The target was a bacterial 6,7-dimethyl-8-ribityllumazine synthase, an enzyme of riboflavin biosynthesis, and the binder was a helical minibinder of 81 residues.

Target sequence: MLENSQANRVFDESVCGDLKDSSKRFAIIVSTYNSDISSGLLNGCLKALDECNISESQYKVVETDGAFELPLLAKICAESFDAVICLGAVIKGDTAHFDYVAGECARGLQEVSLGCQKPIIFGVLTTLTLEQAIVRSSDDSHNKGYESALTALKMCSLCDKLKKIE

Starting binder: GLTPREGYDDAVADIGDPDRVARAFGNFAYRQWRAVKDSDDEEERRRKQRNARETLRVVIEKITDEEDRAKFQRNLAEVEQ

Folding the sequences together gives this model.
Amino acid sequence: MLENSQANRVFDESVCGDLKDSSKRFAIIVSTYNSDISSGLLNGCLKALDECNISESQYKVVETDGAFELPLLAKICAESFDAVICLGAVIKGDTAHFDYVAGECARGLQEVSLGCQKPIIFGVLTTLTLEQAIVRSSDDSHNKGYESALTALKMCSLCDKLKKIE
Amino acid sequence: GLTPREGYDDAVADIGDPDRVARAFGNFAYRQWRAVKDSDDEEERRRKQRNARETLRVVIEKITDEEDRAKFQRNLAEVEQ
């Protein structure tokens, strides 16, 4: 029982969904407030997309200053992309507004996703310390950006299947 | 902020995988230094160098994989000269 969480870590995951070699388009919106962390998340995200044969012509990277802006940008991008992957880091020790920024970001993205019926992926680290964010943005299978790209692909596939059920 | 040792301990308490934490810290600190080692911004360059030196020393002490330790020892030698 105690080993189940590590046993569920799958780095070589064949479940890119049915979207391998698809024509789906992705917006990747990166908050640069903690740019060293965000660049790691982006690298992980792009690695996952590349491993699933999503070409560079199928995605666009957009940068913004902070996590608070992500819901608006995601809403705009959702009009022209099949899914949106939002990346960033909000670290409690950096601001007295931690709960407010992290909470409003998560709530706003969920609202956009439900409203547009498209995957809007919350790839934003909300950690107590910078050090926790460093590990979760490192070059391994637990990179939040990597996981977020895989989630976007799986959700696109699942949403397509559900919309076609008669 | 946390010292490198305090940060290592904090991340291990959160993640539970000491060598994974050590690798992440060592690679992050070294990459941060490499990005600025030739920069005209002397204050940032010195700050990243100090952080990389201190972090890599903790990593070398804590990591158990011998090949990773050797890599980080080489990285530290480069950061120091």

The site on the target consisted of the helical residues D36, I37, E131, Q132, I134 and V135, together with T129, S138, D140 and H142 in loops. From its second helix, the starting binder set V21, A24, F25 and F28 against the hydrophobic members of this group, while R20 formed a salt bridge with target D140. Its first helix contributed D10, D14 and I15. All structures and outcomes here were computed, and none was confirmed by experiment.

## Step 1: F25L

With F25L in place, the binder was predicted to fall far short of the starting design. Binder F25 had rested against target E131, I134 and V135, whereas the leucine only grazed target L130, and the binder sat in a different pose. The ring may have been needed to hold this design in position. The starting design remained the running best.

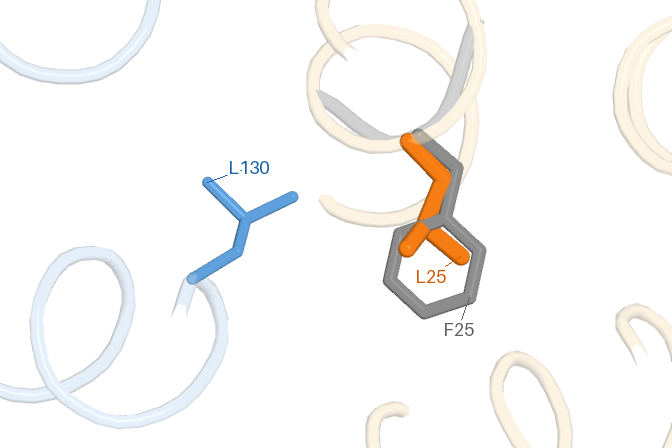
F25L near target L130, with the old binder laid onto the new pose, the old side chain gray, the new one orange and the target's residues blue. Here and below, any dashes link polar atoms that lie close in one sampled model; the description keeps to bonds found in a majority of the models.

## Step 2: I15D

Once I15D was introduced, the binder was predicted to hold the target more tightly. Both isoleucine and aspartate touched target V135 from the first helix, so the contacts did not explain the gain, although a carboxylate may have suited the positive charge of nearby target R136. The replacement was carried forward.

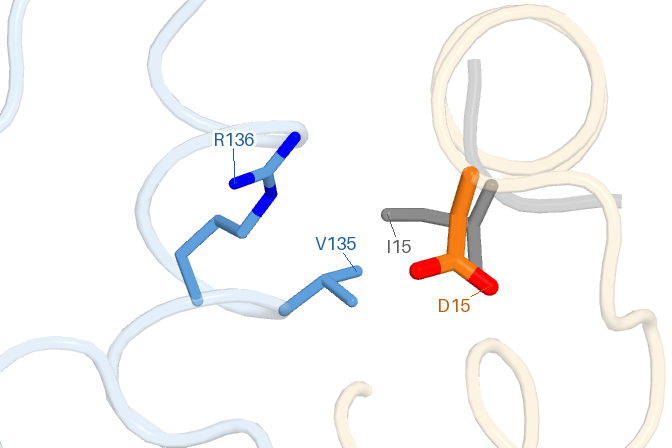
I15D beside target V135 and R136.

## Step 3: R5Q

The predicted affinity of the R5Q variant, set against the running best, came out ahead. Neither residue at this first-helix position made lasting contact with the target, though binder R20 gained a contact with target D140. Any benefit of removing the charge was presumably indirect. R5Q joined I15D in the running best.

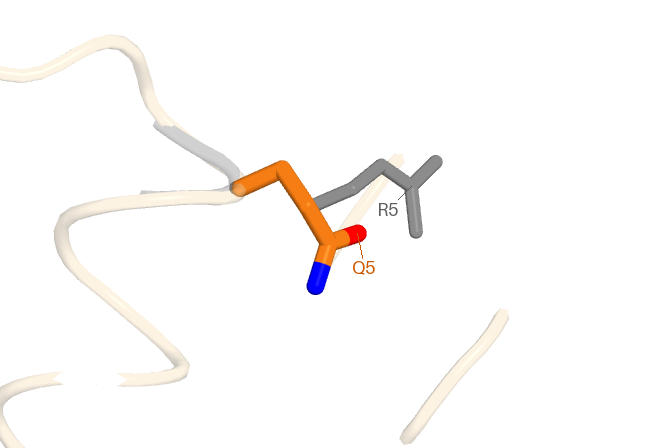
R5Q, with no target residue close enough to be drawn.

## Step 4: E66P

Following E66P, the target was expected to be bound about as well as by the running best. This position in the binder's fourth helix did not engage the target before or after. Proline often disturbs a helix, but here it seemed to be tolerated. It was not retained.

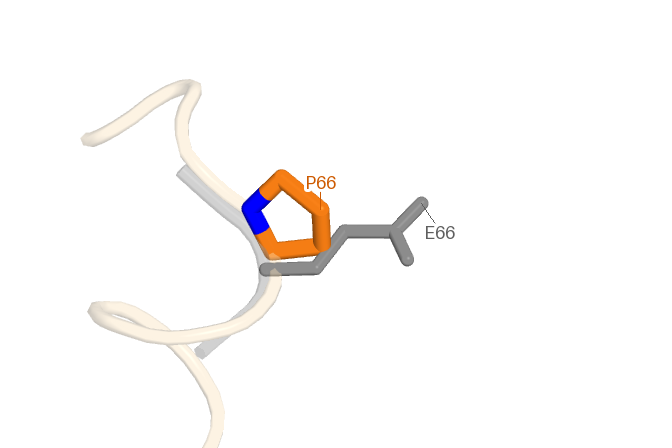
E66P, with no target residue within drawing range.

## Step 5: N75H

The N75H mutant looked essentially unchanged in predicted binding. Neither asparagine nor histidine made a persistent contact with the target from the fourth helix, in keeping with the neutral result. The running best stayed as it was.

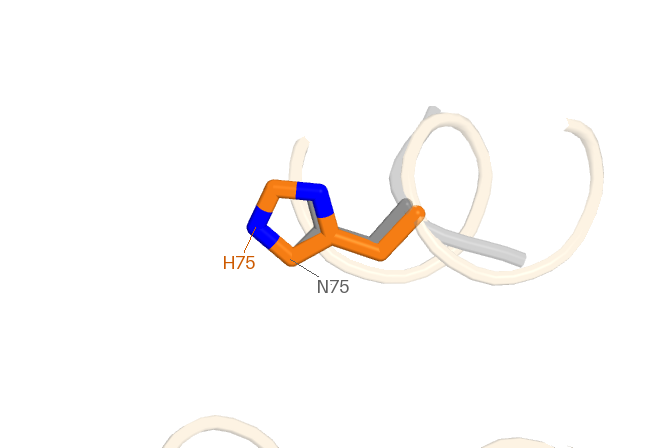
N75H, with no target residue near enough to show.

## Step 6: D14L and F28S

With D14L and F28S in place, the binder was predicted to underperform the running best by a wide margin. Binder D14 had lain against target Q132, and F28 had covered target D36, I37 and I134; the variant could not be placed reliably. Serine would leave that largely hydrophobic patch uncovered, but the two replacements could not be judged separately. Both were dropped.

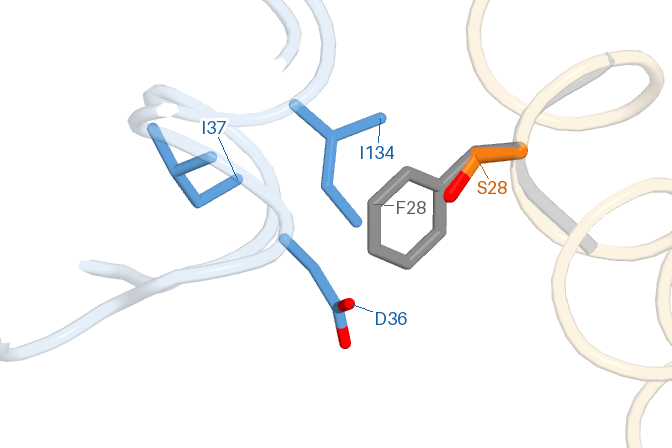
F28S near target D36, I37 and I134, with the variant laid onto the earlier design's pose.

## Step 7: A24Y

Once A24Y was introduced, the modelled binder held the target far more loosely. The alanine methyl group on the second helix had fitted against target I134 and V135, and with tyrosine no dependable binding arrangement emerged. The ring was probably too large for so close an approach. Alanine was kept.

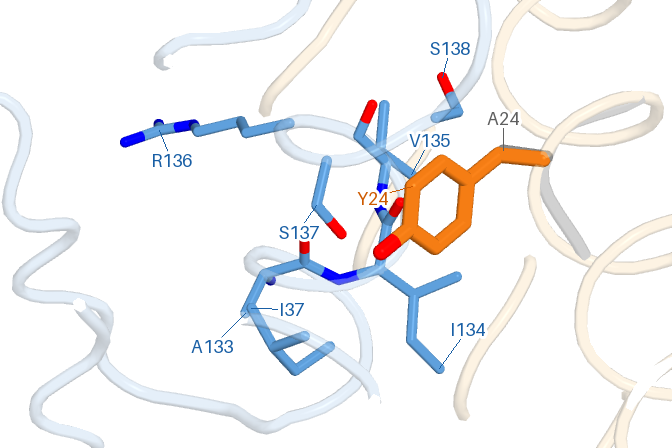
A24Y laid onto the earlier design's pose, among target residues including I37, I134, V135 and S138.

## Step 8: G7Y

The computed affinity of the G7Y variant came out far behind that of the running best. Binder G7, in the first helix, had only brushed target E131, and the tyrosine variant had no well-defined position on the target. The absence of a side chain may have been what let the helix lie close. Glycine stayed.

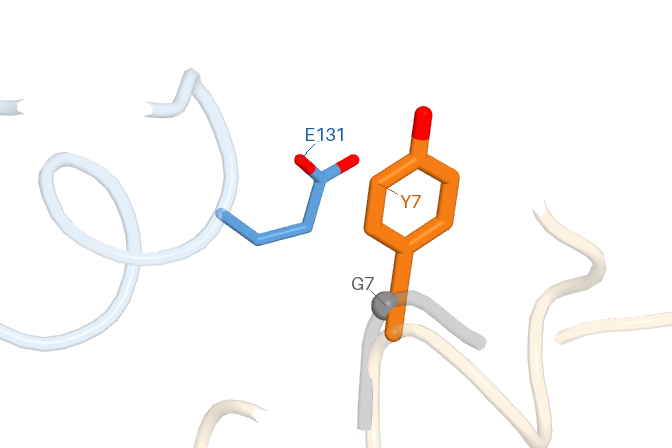
G7Y beside target E131.

## Step 9: D15M

Following D15M, the target was expected to be bound much less well than by the running best. Methionine kept the contact with target V135 and added one with R136, while binder R20 regained its salt bridge to target D140. These additions did not account for the loss. Aspartate, which was retained, had now outdone two hydrophobic residues here, suggesting that its charge or polarity mattered.

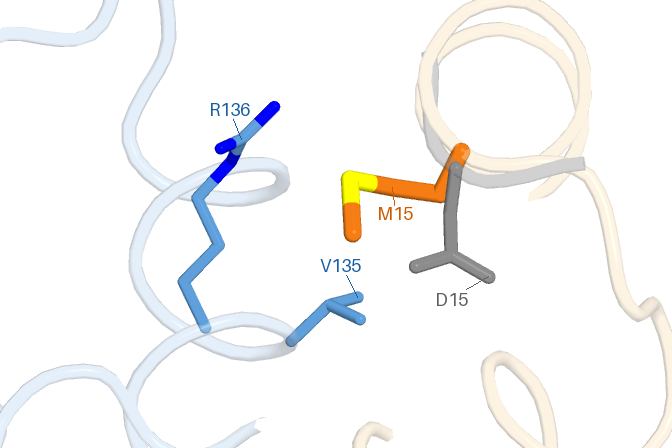
D15M beside target V135 and R136.

## Step 10: D14K

The D14K mutant looked like an even trade in predicted binding. The aspartate had leaned on target Q132, whereas lysine formed a salt bridge with target E131 and touched V135, with the binder in a different pose. The charge reversal was apparently accommodated by rearrangement, without net benefit, and was not carried forward.

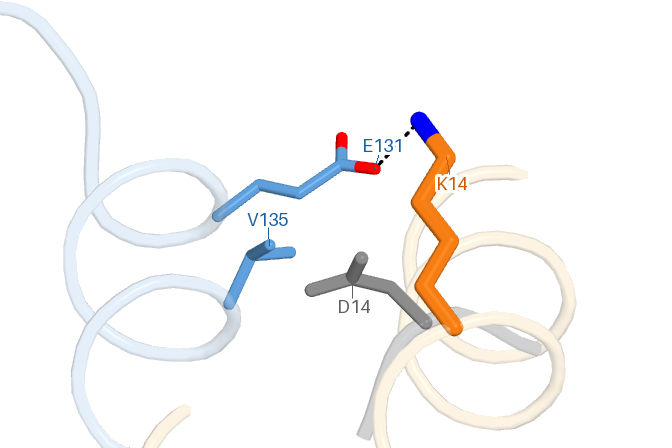
D14K near target E131 and V135, with the old binder laid onto the new pose.

## Step 11: F25L and N75H

With F25L and N75H in place, the binder was predicted to outbind the running best. Binder F25 had by then been touching target E131 and V135; leucine met E131 and I134 instead. Binder L2 moved from target E131 to T129, and H75 made no regular contact.

N75H alone had been neutral in this same background, and F25L had been very damaging in the starting design. The intervening I15D and R5Q may have changed how leucine fitted, but a joint effect with H75 could not be excluded. Both replacements entered the running best.

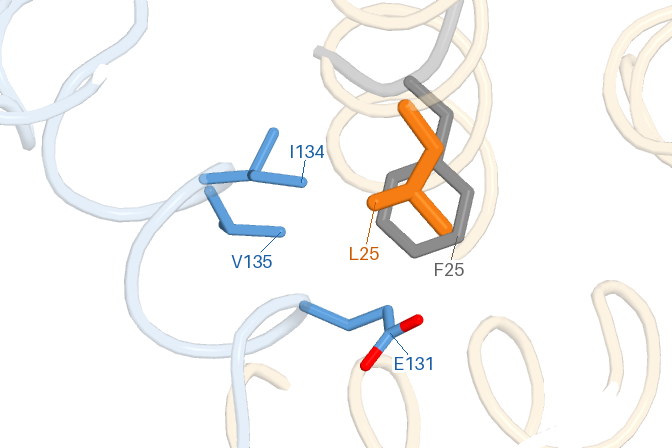
F25L beside target E131, I134 and V135.

## Step 12: R20F and F28N

Once R20F and F28N were introduced, predicted binding became far looser. Binder R20 had lain against target H142, and F28 against target D36, I37 and I134; the variant found no convincing placement. Losing a positive charge near target D140 or losing the aromatic cover of the two isoleucines could each have contributed. Neither replacement was kept.

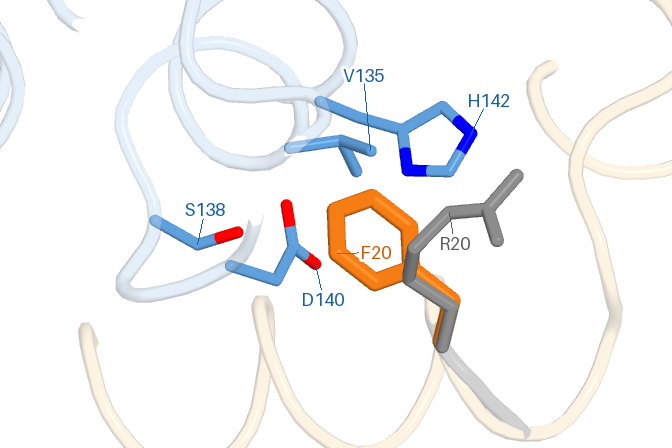
R20F near target V135, S138, D140 and H142, with the variant laid onto the earlier design's pose.

## Step 13: F28L

The predicted affinity of the F28L variant, set against the running best, came out far behind. The phenylalanine had spanned target D36, I37 and I134, and with leucine the binder's position became uncertain. This single replacement suggested that hydrophobicity alone was insufficient and that the ring's reach or flat face was needed, a reading consistent with both paired losses involving this position. F28 remained.

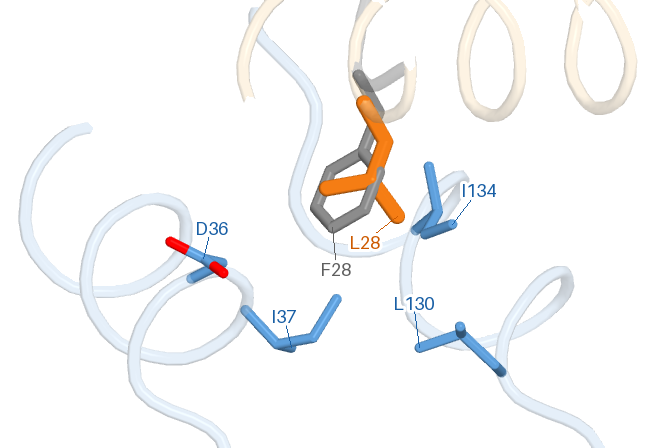
F28L near target D36, I37, L130 and I134, with the variant laid onto the earlier design's pose.

## Step 14: L25R

Following L25R, the target was expected to be bound far worse than by the running best. Leucine had nestled against target E131 and I134, but the arginine variant yielded no reliable complex. Although arginine could in principle pair with that glutamate, burying a long, charged side chain beside the isoleucine probably cost more. Leucine was retained.

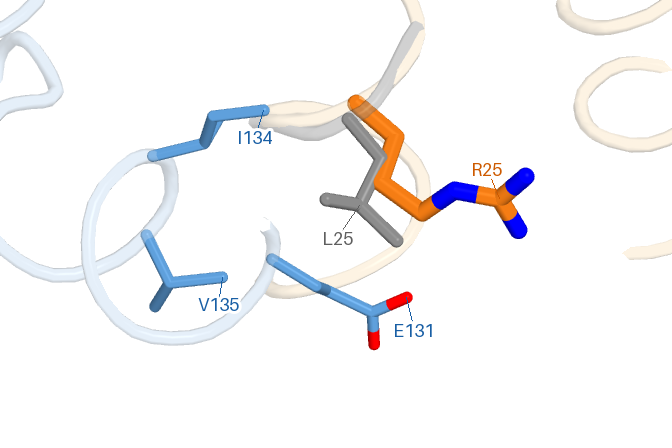
L25R beside target E131, I134 and V135.

## Step 15: D10E and A24V

The mutant carrying D10E and A24V looked like a large setback in predicted binding. Binder D10 had hydrogen-bonded to target T129 and Q132, whereas the longer glutamate scarcely met Q132. Valine extended the contact at binder position 24 from target V135 to I134 and S138. Binder R20 also gained hydrogen bonds to target S138 and the V135 backbone, and a salt bridge with D140.

The lost hydrogen bonds, crowding by valine, or both may have outweighed these gains. The pair was discarded.

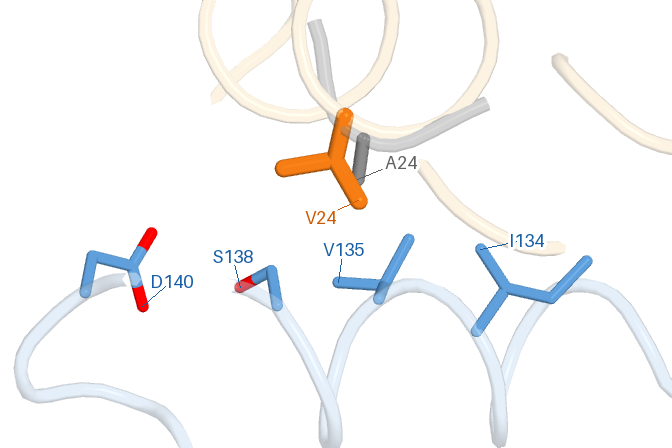
A24V beside target I134, V135, S138 and D140.

## Step 16: D10R

With D10R in place, the binder appeared to match the running best in predicted affinity. Arginine still touched target T129 but lacked the hydrogen bonds to T129 and Q132. Those bonds therefore seemed dispensable, which cast suspicion on A24V in the preceding step without isolating its effect. Aspartate stayed.

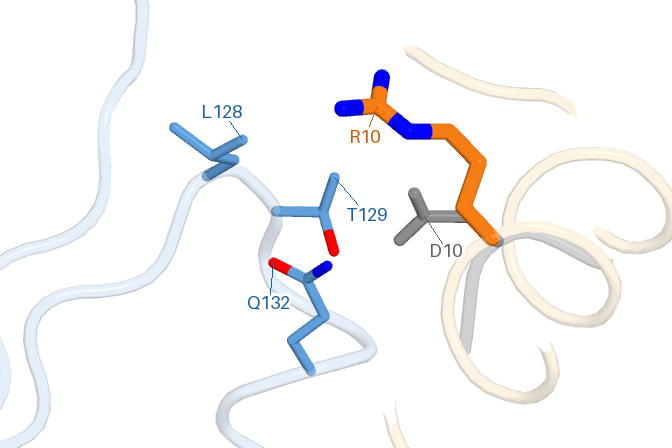
D10R beside target L128, T129 and Q132.

## Step 17: G7Q

Once G7Q was introduced, the binder was predicted to hold the target much more loosely. Glycine had made only glancing contact with target E131, yet the glutamine variant could not be positioned with confidence. A flexible polar side chain had thus fared like the aromatic one, pointing to a lack of room. The replacement was not kept.

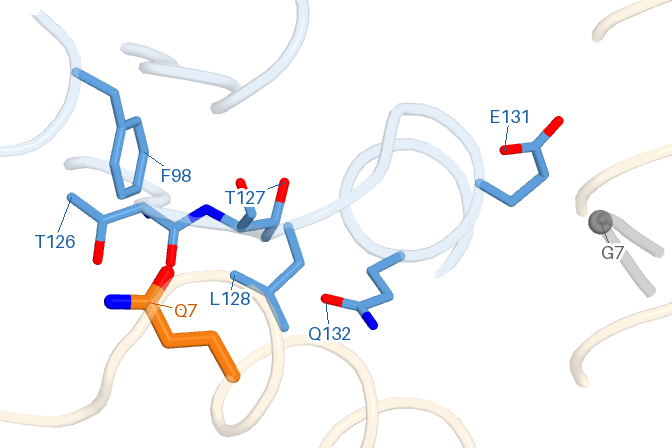
G7Q laid onto the earlier design's pose, near target F98, T126, T127, L128, E131 and Q132.

## The resulting design

The best design overall was that of step 11, which carried R5Q, I15D, F25L and N75H. It was predicted to bind far better than the starting design, through a confidently modelled interface.

Final binder: GLTPQEGYDDAVADDGDPDRVARALGNFAYRQWRAVKDSDDEEERRRKQRNARETLRVVIEKITDEEDRAKFQRHLAEVEQ

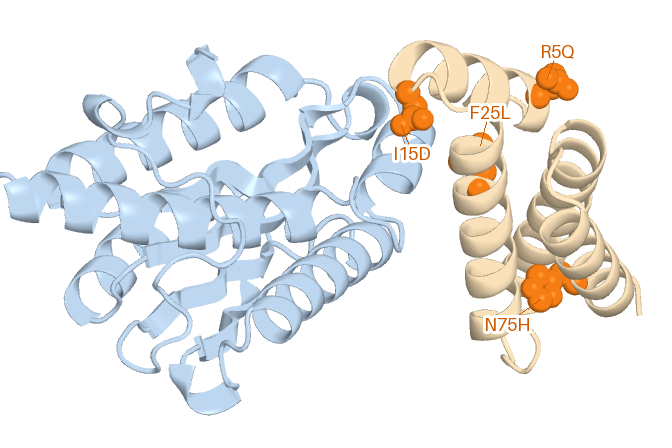
The whole final complex, with the target pale blue, the binder pale orange and the side chains that differ from the start as orange spheres.

The predictions favored a binder whose second helix presented a closely fitted hydrophobic face: an aromatic F28 over target D36, I37 and I134, L25 against target E131 and I134, and V21 and a small A24 on target V135. Leucine at position 25 was favored only in the company of the other retained replacements. On either side, binder R20 touched target H142 and binder Q32 hydrogen-bonded to target D36.

In the binder's first helix, the predictions favored glycine at position 7, aspartate over isoleucine or methionine at 15, and glutamine over arginine at 5, while positions 10 and 14 tolerated charge reversal. They argued against adding a side chain at 7, adding bulk at 24, placing arginine at 25 or removing the ring at 28, and additional contacts alone were no guide to better predicted binding.